Scientist: An arginine on one strand of our target, a DUF861 domain-containing protein from Alphaproteobacteria, meets both an acidic side chain and aromatic rings from the starting nanobody.

The target is: MTSRTILHQTDITNAPLIPAGQRKGRGAGDPQLRVMPIDTGSSGRIGLWECAPGGWPVIDRIDTEVCYTLSGRATLTDQDSGWAVEVAQGDLVILSVGWTCRWDVISPVTNIYVIF

The starting binder is: DVQLVESGGGSVQAGGSLRLSCAASGKILSKFAVGWFRQAPGKEREGVAAGSGNGDWSYYADSVKGRFTVSLDNAENTVYLQMNSLKPEDTALYYCAAAPDPLYFVVLERFVAYWGQGTQVTVSS

Co-folded model of the target and the binder:
């Protein structure tokens, strides 16, 4: 059960991340995922995720994901236009419903995520 | 309004194999992470193995890596669990499950949207 929660910087830095499978990069590595979800008791999924270096496609997202990057570096590439951007510590990215893109994690990324 | 129906459970000697099936009503495999949990007597239910319908994610518990394989058949709308080299510790009630978000499927089961009724697997020495 989750109540009203405050995570201080040290709680985030020391978060107990749990293995959560791997992305299947189909030749771009199979990067391992770890997560610490925060159970709020209701809608919306919030937590931390960490991803090892590697890449994978995101096809026709069914939800919106907001990621705030705590550490690491990655490139997001829009599949339709080829537009690409790097995300790094301090950057916030919004992965919108319907978007098709590609993640390429260059150094291990830790994000705060909100999915709705 | 999705139903998940497991089959393929049974009794087997240690070292043996079983293949579980989970038939889904409706076309959920393209939108959901689907896989298997198990509950042994006196223990909490735990995630075993799962995959996404588009094939871009998979999970295996450490205790089953290399022995179990999850696969999805979108044409038959069915998820399989191939269990090889079975051990007595694998004895449990196995549940098929579907969740919209793979990040929560295996670590926080309350976000599982659909559960099957379970099929018993018993592994004897």
């Amino acid at each position: 059960m989750t109540s009203r929660t405050i995570l201080h910087q040290t709680d985030i830095t020391n978060a107990p991340l749990i293995p959560a499978g791997q992305r299947k990069g189909r030749g771009a590595g199979d990067p391992q995922l770890r997560v610490m979800p925060i159970d709020t008791g209701s809608s919306g999924r919030i937590g931390l995720w960490e991803c090892a270096p590697g890449g994978w496609p995101v096809i026709d997202r069914i939800d919106t994901e907001v990621c705030y990057t705590l550490s690491g570096r990655a490139t997001l590439t829009d599949q339709d236009s080829g537009w690409a951007v790097e995300v790094a510590q301090g950057d916030l990215v919004i992965l919108s419903v319907g978007w098709t893109c590609r993640w390429d994690v260059i150094s291990p990324v830790t994000n705060i995520y909100v999915i709705f | 309004d999705v139903q998940l129906v497991e089959s393929g459970g049974g009794s087997v000697q240690a070292g043996g194999s079983l293949r579980l099936s989970c038939a889904a009503s409706g076309k959920i495999l393209s939108k959901f992470a689907v896989g298997w949990f198990r509950q042994a007597p006196g223990k909490e239910r735990e995630g075993v193995a799962a995959g996404s319908g588009n094939g871009d994610w998979s999970y295996y518990a450490d205790s089953v890596k290399g022995r179990f394989t999850v696969s999805l058949d979108n044409a038959e709308n069915t998820v399989y669990l191939q269990m090889n080299s079975l051990k007595p510790e694998d004895t449990a009630l196995y549940y098929c499950a579907a969740a919209p978000d793979p990040l929560y499927f295996v670590v926080l089961e309350r976000f599982v949207a659909y559960w099957g009724q379970g099929t018993q697997v018993t592994v004897s020495s």

Colleague: That is target R45, numbering each chain sequentially rather than by an antibody scheme. All the structures and binding outcomes here come from a model, not from measurement.

Scientist: The first design changes the binder's CDR3 loop with D101->M, V107->I and F111->E. D101 forms a salt bridge with target R45, F111 rests against that arginine, and V107 touches target I18 and P37. What happens?

Colleague: It is predicted to bind far worse. No reliable pose emerges, so contacts cannot show which change is responsible.

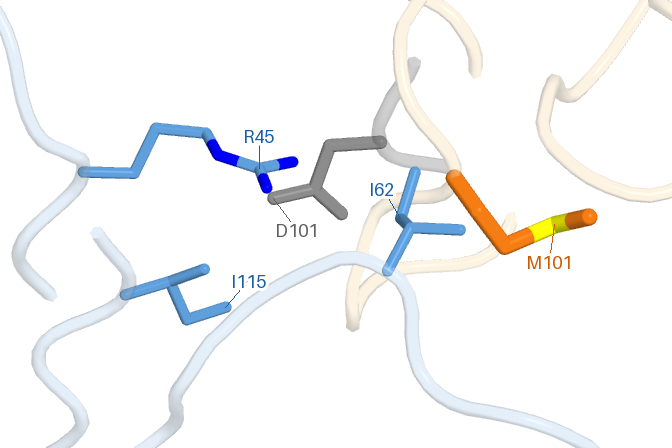
D101->M near target R45, I62 and I115, with the old side chain gray, the new one orange and target residues blue. Dashes in these pictures mark polar contacts in a single prediction; some don't hold up in repeat predictions, and the text doesn't count them.

Scientist: What about D56->W with F111->P? D56, in CDR2, has a salt bridge to target R23 and a backbone hydrogen bond to target K24.

Colleague: That comes out behind in the prediction. W56 keeps the backbone bond and reaches target R26 and P57, but the salt bridge goes. P111 makes no lasting contact, and binder Y104 loses its hydrogen bonds to the target. Either change could be the cause.

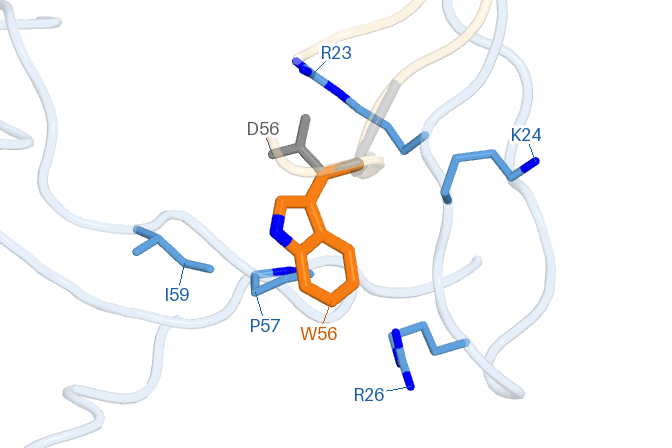
D56->W beside target R23, K24, R26 and P57.

Scientist: And S58->I, where the CDR2 backbone pairs with that of target Q22?

Colleague: The predicted effect is positive, making this the best design so far. I58 keeps the pairing and leans against target K24, while binder W57 gains contact with target R23 and L33. Isoleucine probably suits both the extended backbone and the lysine's hydrocarbon stem.

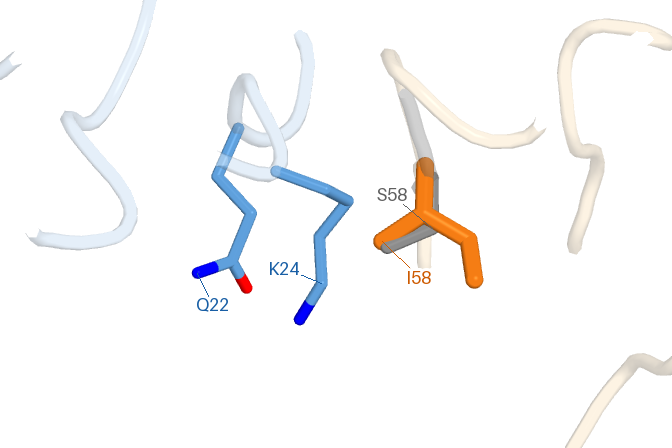
S58->I with target Q22 and K24.

Scientist: Keeping I58, what does W57->Q do? Besides those contacts, the tryptophan hydrogen-bonds to the backbone of target A20.

Colleague: The design is predicted to bind far more weakly, with no dependable pose. Glutamine can donate a hydrogen bond too, so the ring's size and shape likely matter.

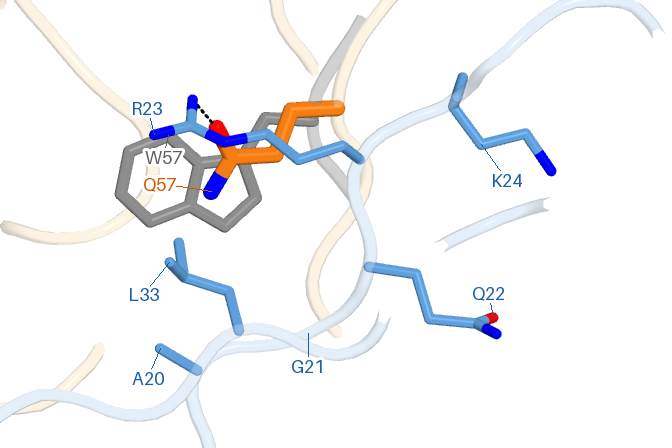
W57->Q among target A20, R23 and L33.

Scientist: Next come Y59->K and Y104->H. Y59 in CDR2 covers target A20 and G21, and Y104 in CDR3 lies against target R45.

Colleague: The predicted effect is strongly negative, and the binder cannot be placed with confidence. Losing either tyrosine's surface might explain it.

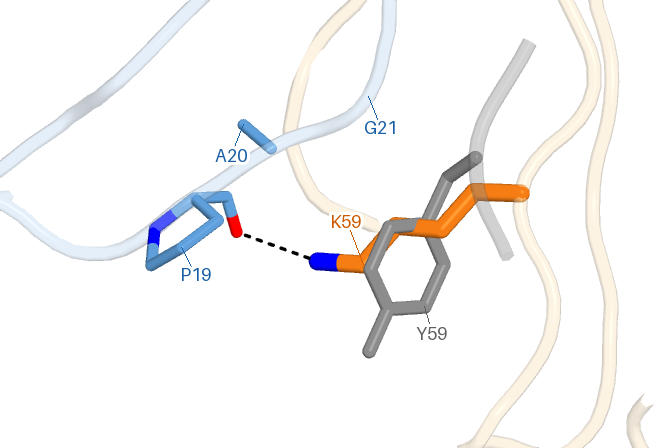
Y59->K by target P19, A20 and G21.

Scientist: How about D56->S with F111->I? D56 still pairs with target R23, while F111 now only grazes target S42 to G44.

Colleague: It is predicted to bind worse. S56 keeps the backbone bond and touches target P57, and I111 meets target S43, but binder L108 loses target P37 and D39. Both replacements of D56 give up the salt bridge, a plausible cost, though neither comes alone.

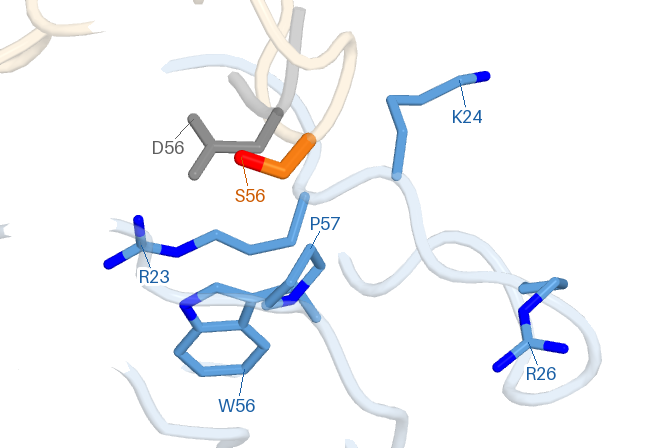
D56->S near target R23, K24 and P57.

Scientist: Now take L103->Y, E109->P and F111->K, all in CDR3. L103 sits on target V35 and P37, E109 has no stable contact, and F111 skims the target's S42 loop.

Colleague: This comes out ahead in the prediction, and all three carry forward. Y103 spreads across target A20, L33, V35 and W49, hydrogen-bonding to W49. K111 makes a salt bridge with target D39 and a hydrogen bond to the backbone of target S42. P109 has no steady partner, and binder W57 and Y104 lose some packing. Tyrosine plausibly fills the hydrophobic patch more fully, but the credit cannot be divided.

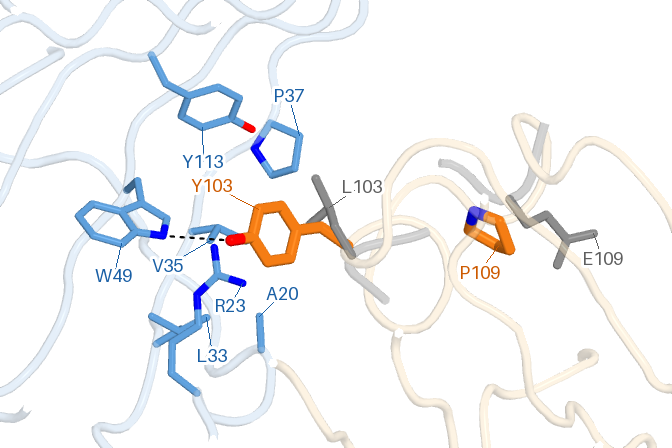
L103->Y and E109->P, with target A20, L33, V35 and W49.

Scientist: Y104 now just brushes target R45. What does Y104->D give?

Colleague: A design predicted to bind more weakly. D104 gains a salt bridge to R45, but binder K111 loses its own to target D39, and binder L108 slips off that residue. The new pair may not repay those losses and the cost of stripping water from aspartate.

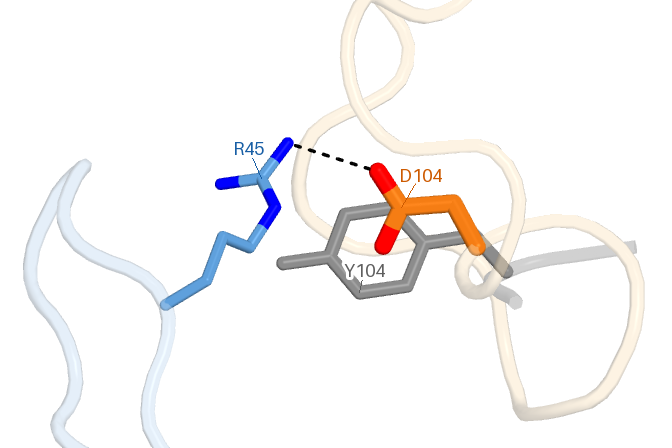
Y104->D next to target R45.

Scientist: And K111->L, replacing the lysine that bonds to target D39 and S42?

Colleague: Predicted binding is about the same, so K111 stays. Leucine still touches D39 without either polar bond, suggesting those bonds add little net benefit.

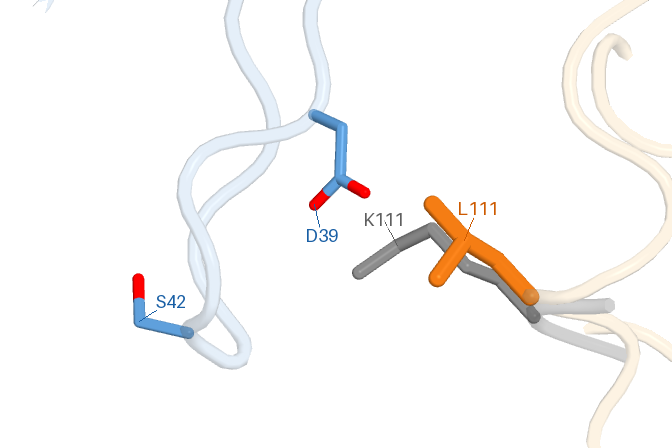
K111->L with target D39 and S42.

Scientist: N54 in CDR2 has no steady partner at this stage. What of N54->Y?

Colleague: It comes out level in the prediction and is not kept. Y54 reaches target I59, perhaps too peripheral a contact to matter.

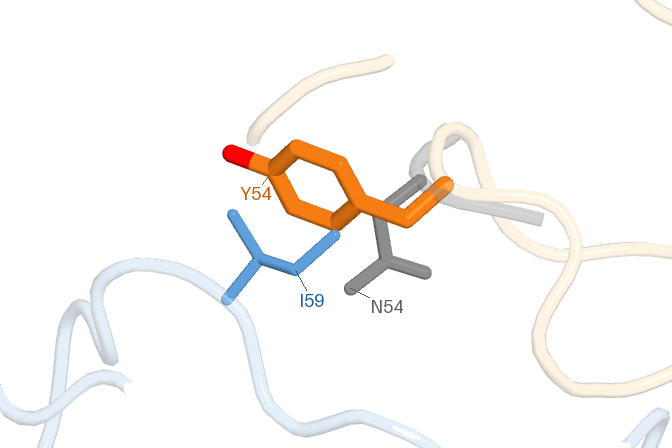
N54->Y beside target I59.

Scientist: Consider K31->R, Y59->H and V107->T. K31 in CDR1 hardly reaches target I62, Y59 covers target A20 and G21, and V107 meets target I18 and P37.

Colleague: The predicted effect is roughly neutral, so none is retained. R31 stays marginal, H59 keeps G21, and T107 keeps both partners. Similar shapes probably preserve most of the fit.

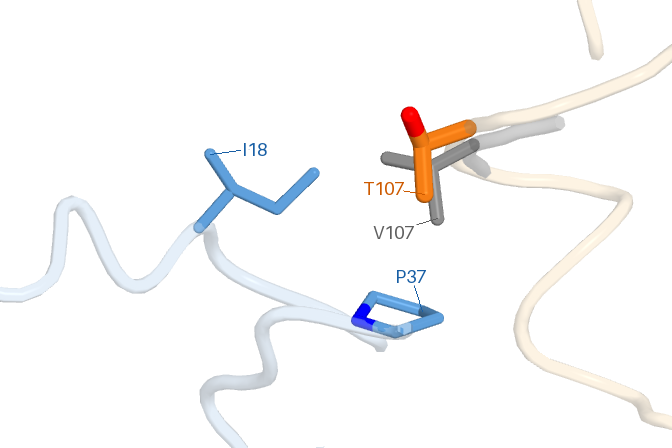
V107->T against target I18 and P37.

Scientist: What about D101->F with V107->A? D101 lies against target R45, and V107 still meets target I18 and P37.

Colleague: This is predicted to bind more tightly and becomes the best design so far. F101 contacts target R45, Y113 and I115. A107 keeps P37, while binder V106 picks up I18. The ring likely exploits hydrophobic surface beside the arginine, although the smaller alanine may contribute.

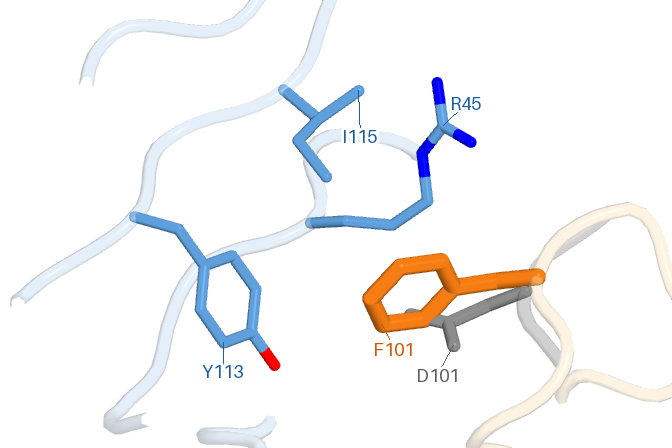
D101->F among target R45, Y113 and I115.

Scientist: From there, take Y104->D, R110->E and K111->L. Y104 grazes target R45, R110 in CDR3 has no lasting contact, and K111 bonds to target D39 and S42.

Colleague: That comes out far behind in the prediction. D104 pairs with R45 and L111 rests on it, but binder P100 loses its backbone hydrogen bond to that arginine, and E110 sits near the like-charged D39. Making the loop so much more negative may be the trouble.

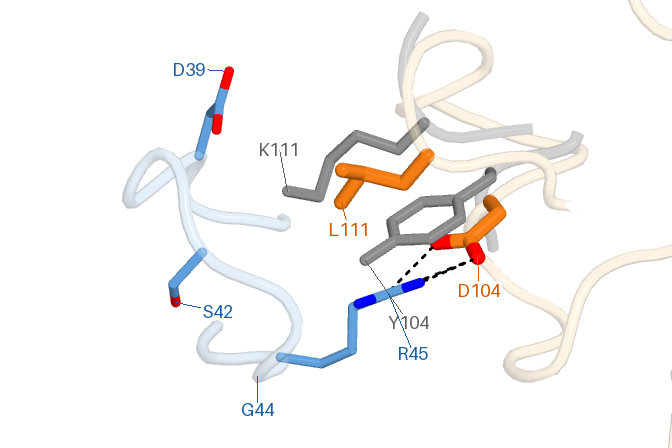
K111->L and Y104->D, with target D39, S42 and R45.

Scientist: And R110->E alone, at that unengaged position?

Colleague: Predicted binding hardly moves, and R110 remains. E110 again lies near target D39, so that repulsion alone seems insufficient to explain the previous drop.

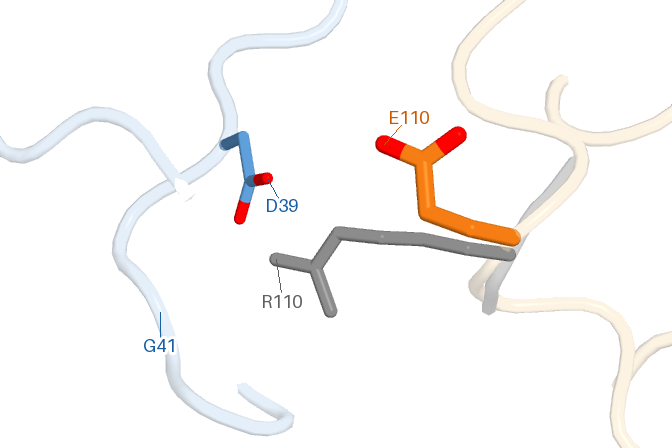
R110->E near target D39 and G41.

Scientist: Back in CDR2, how do D56->Y and W57->L fare? D56 holds target R23 and K24, and W57 bonds to target A20.

Colleague: The design is predicted to bind much worse and has no trustworthy pose. That fits the earlier replacements at both positions without separating their effects.

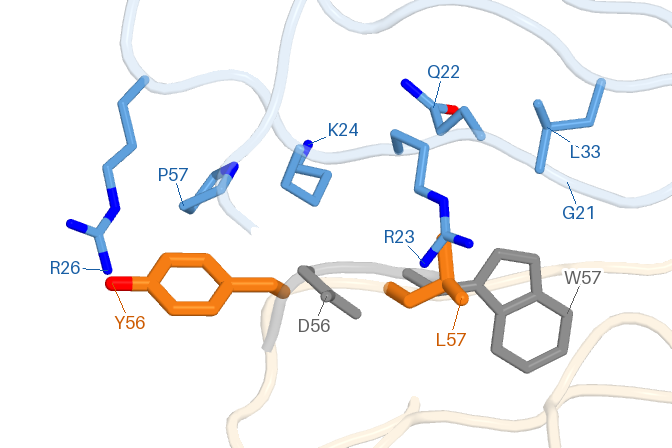
D56->Y and W57->L laid onto the earlier design's pose, near target R23, K24 and L33.

Scientist: What about G55->N, at the neighboring glycine that only skims target K24?

Colleague: The prediction is essentially unchanged, so glycine stays. Asparagine makes the same faint contact and apparently adds nothing.

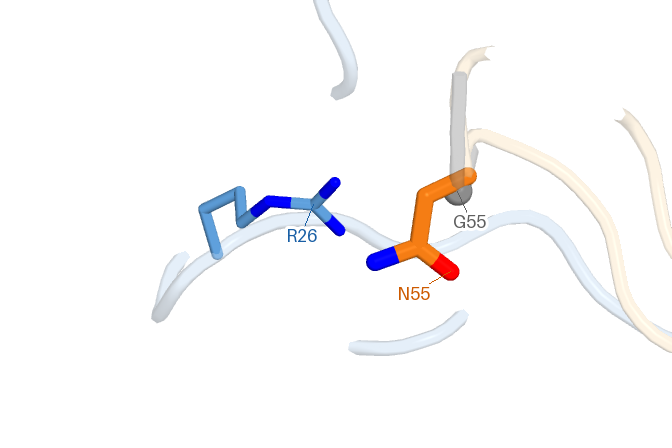
G55->N beside target R26.

Scientist: And G53->W, Y104->D and R110->E together? Neither G53 in CDR2 nor R110 has a regular partner, and Y104 brushes target R45.

Colleague: The predicted effect is negative. W53 finds no stable contact, D104 pairs with R45, and E110 lies near target D39. Binder P100 loses its bond to R45, binder K111 sits near that arginine's like charge, and binder F101 loses target Y113. As before, aspartate at 104 may be disturbing the loop's other contacts.

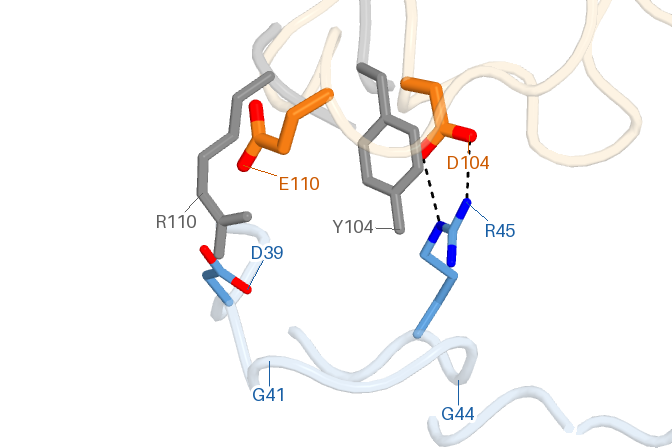
Y104->D and R110->E, with target D39 and R45.

Scientist: Which design is best overall?

Colleague: The one carrying S58->I, D101->F, L103->Y, V107->A, E109->P and F111->K. It is predicted to bind far better than the start, with a confidently modelled interface.

Its sequence is: DVQLVESGGGSVQAGGSLRLSCAASGKILSKFAVGWFRQAPGKEREGVAAGSGNGDWIYYADSVKGRFTVSLDNAENTVYLQMNSLKPEDTALYYCAAAPFPYYFVALPRKVAYWGQGTQVTVSS

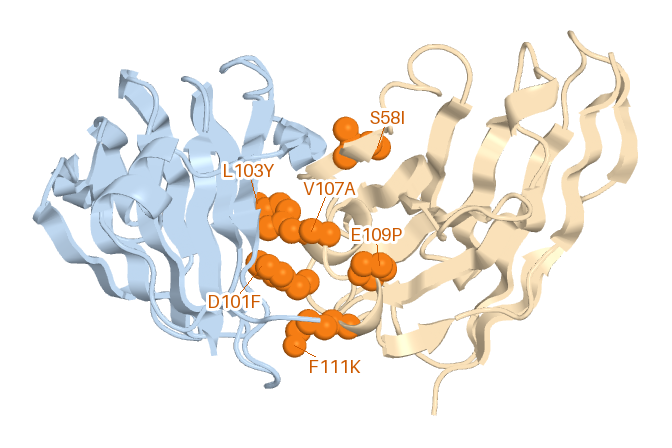
The whole final complex, with the target pale blue, the binder pale orange and side chains that differ from the start as orange spheres.

Scientist: So what does this target want from a binder?

Colleague: The predictions favor a CDR2 that pairs its backbone with target Q22 and K24, with aspartate at 56 facing target R23, tryptophan at 57, isoleucine at 58 and probably a ring at 59. In CDR3 they favor aromatics on hydrophobic surface: phenylalanine at 101 by target R45, Y113 and I115, and tyrosine at 103 by target W49, though both arrive alongside other changes. Binder V106, A107 and L108 add nonpolar cover around target I18 and P37, and position 111 accepts lysine or leucine in the single comparison that isolates it.

They argue against replacing W57, putting aspartate at 104 or accumulating negative charge in CDR3, and less certainly against losing D56. A new salt bridge to target R45 does not by itself mean tighter predicted binding.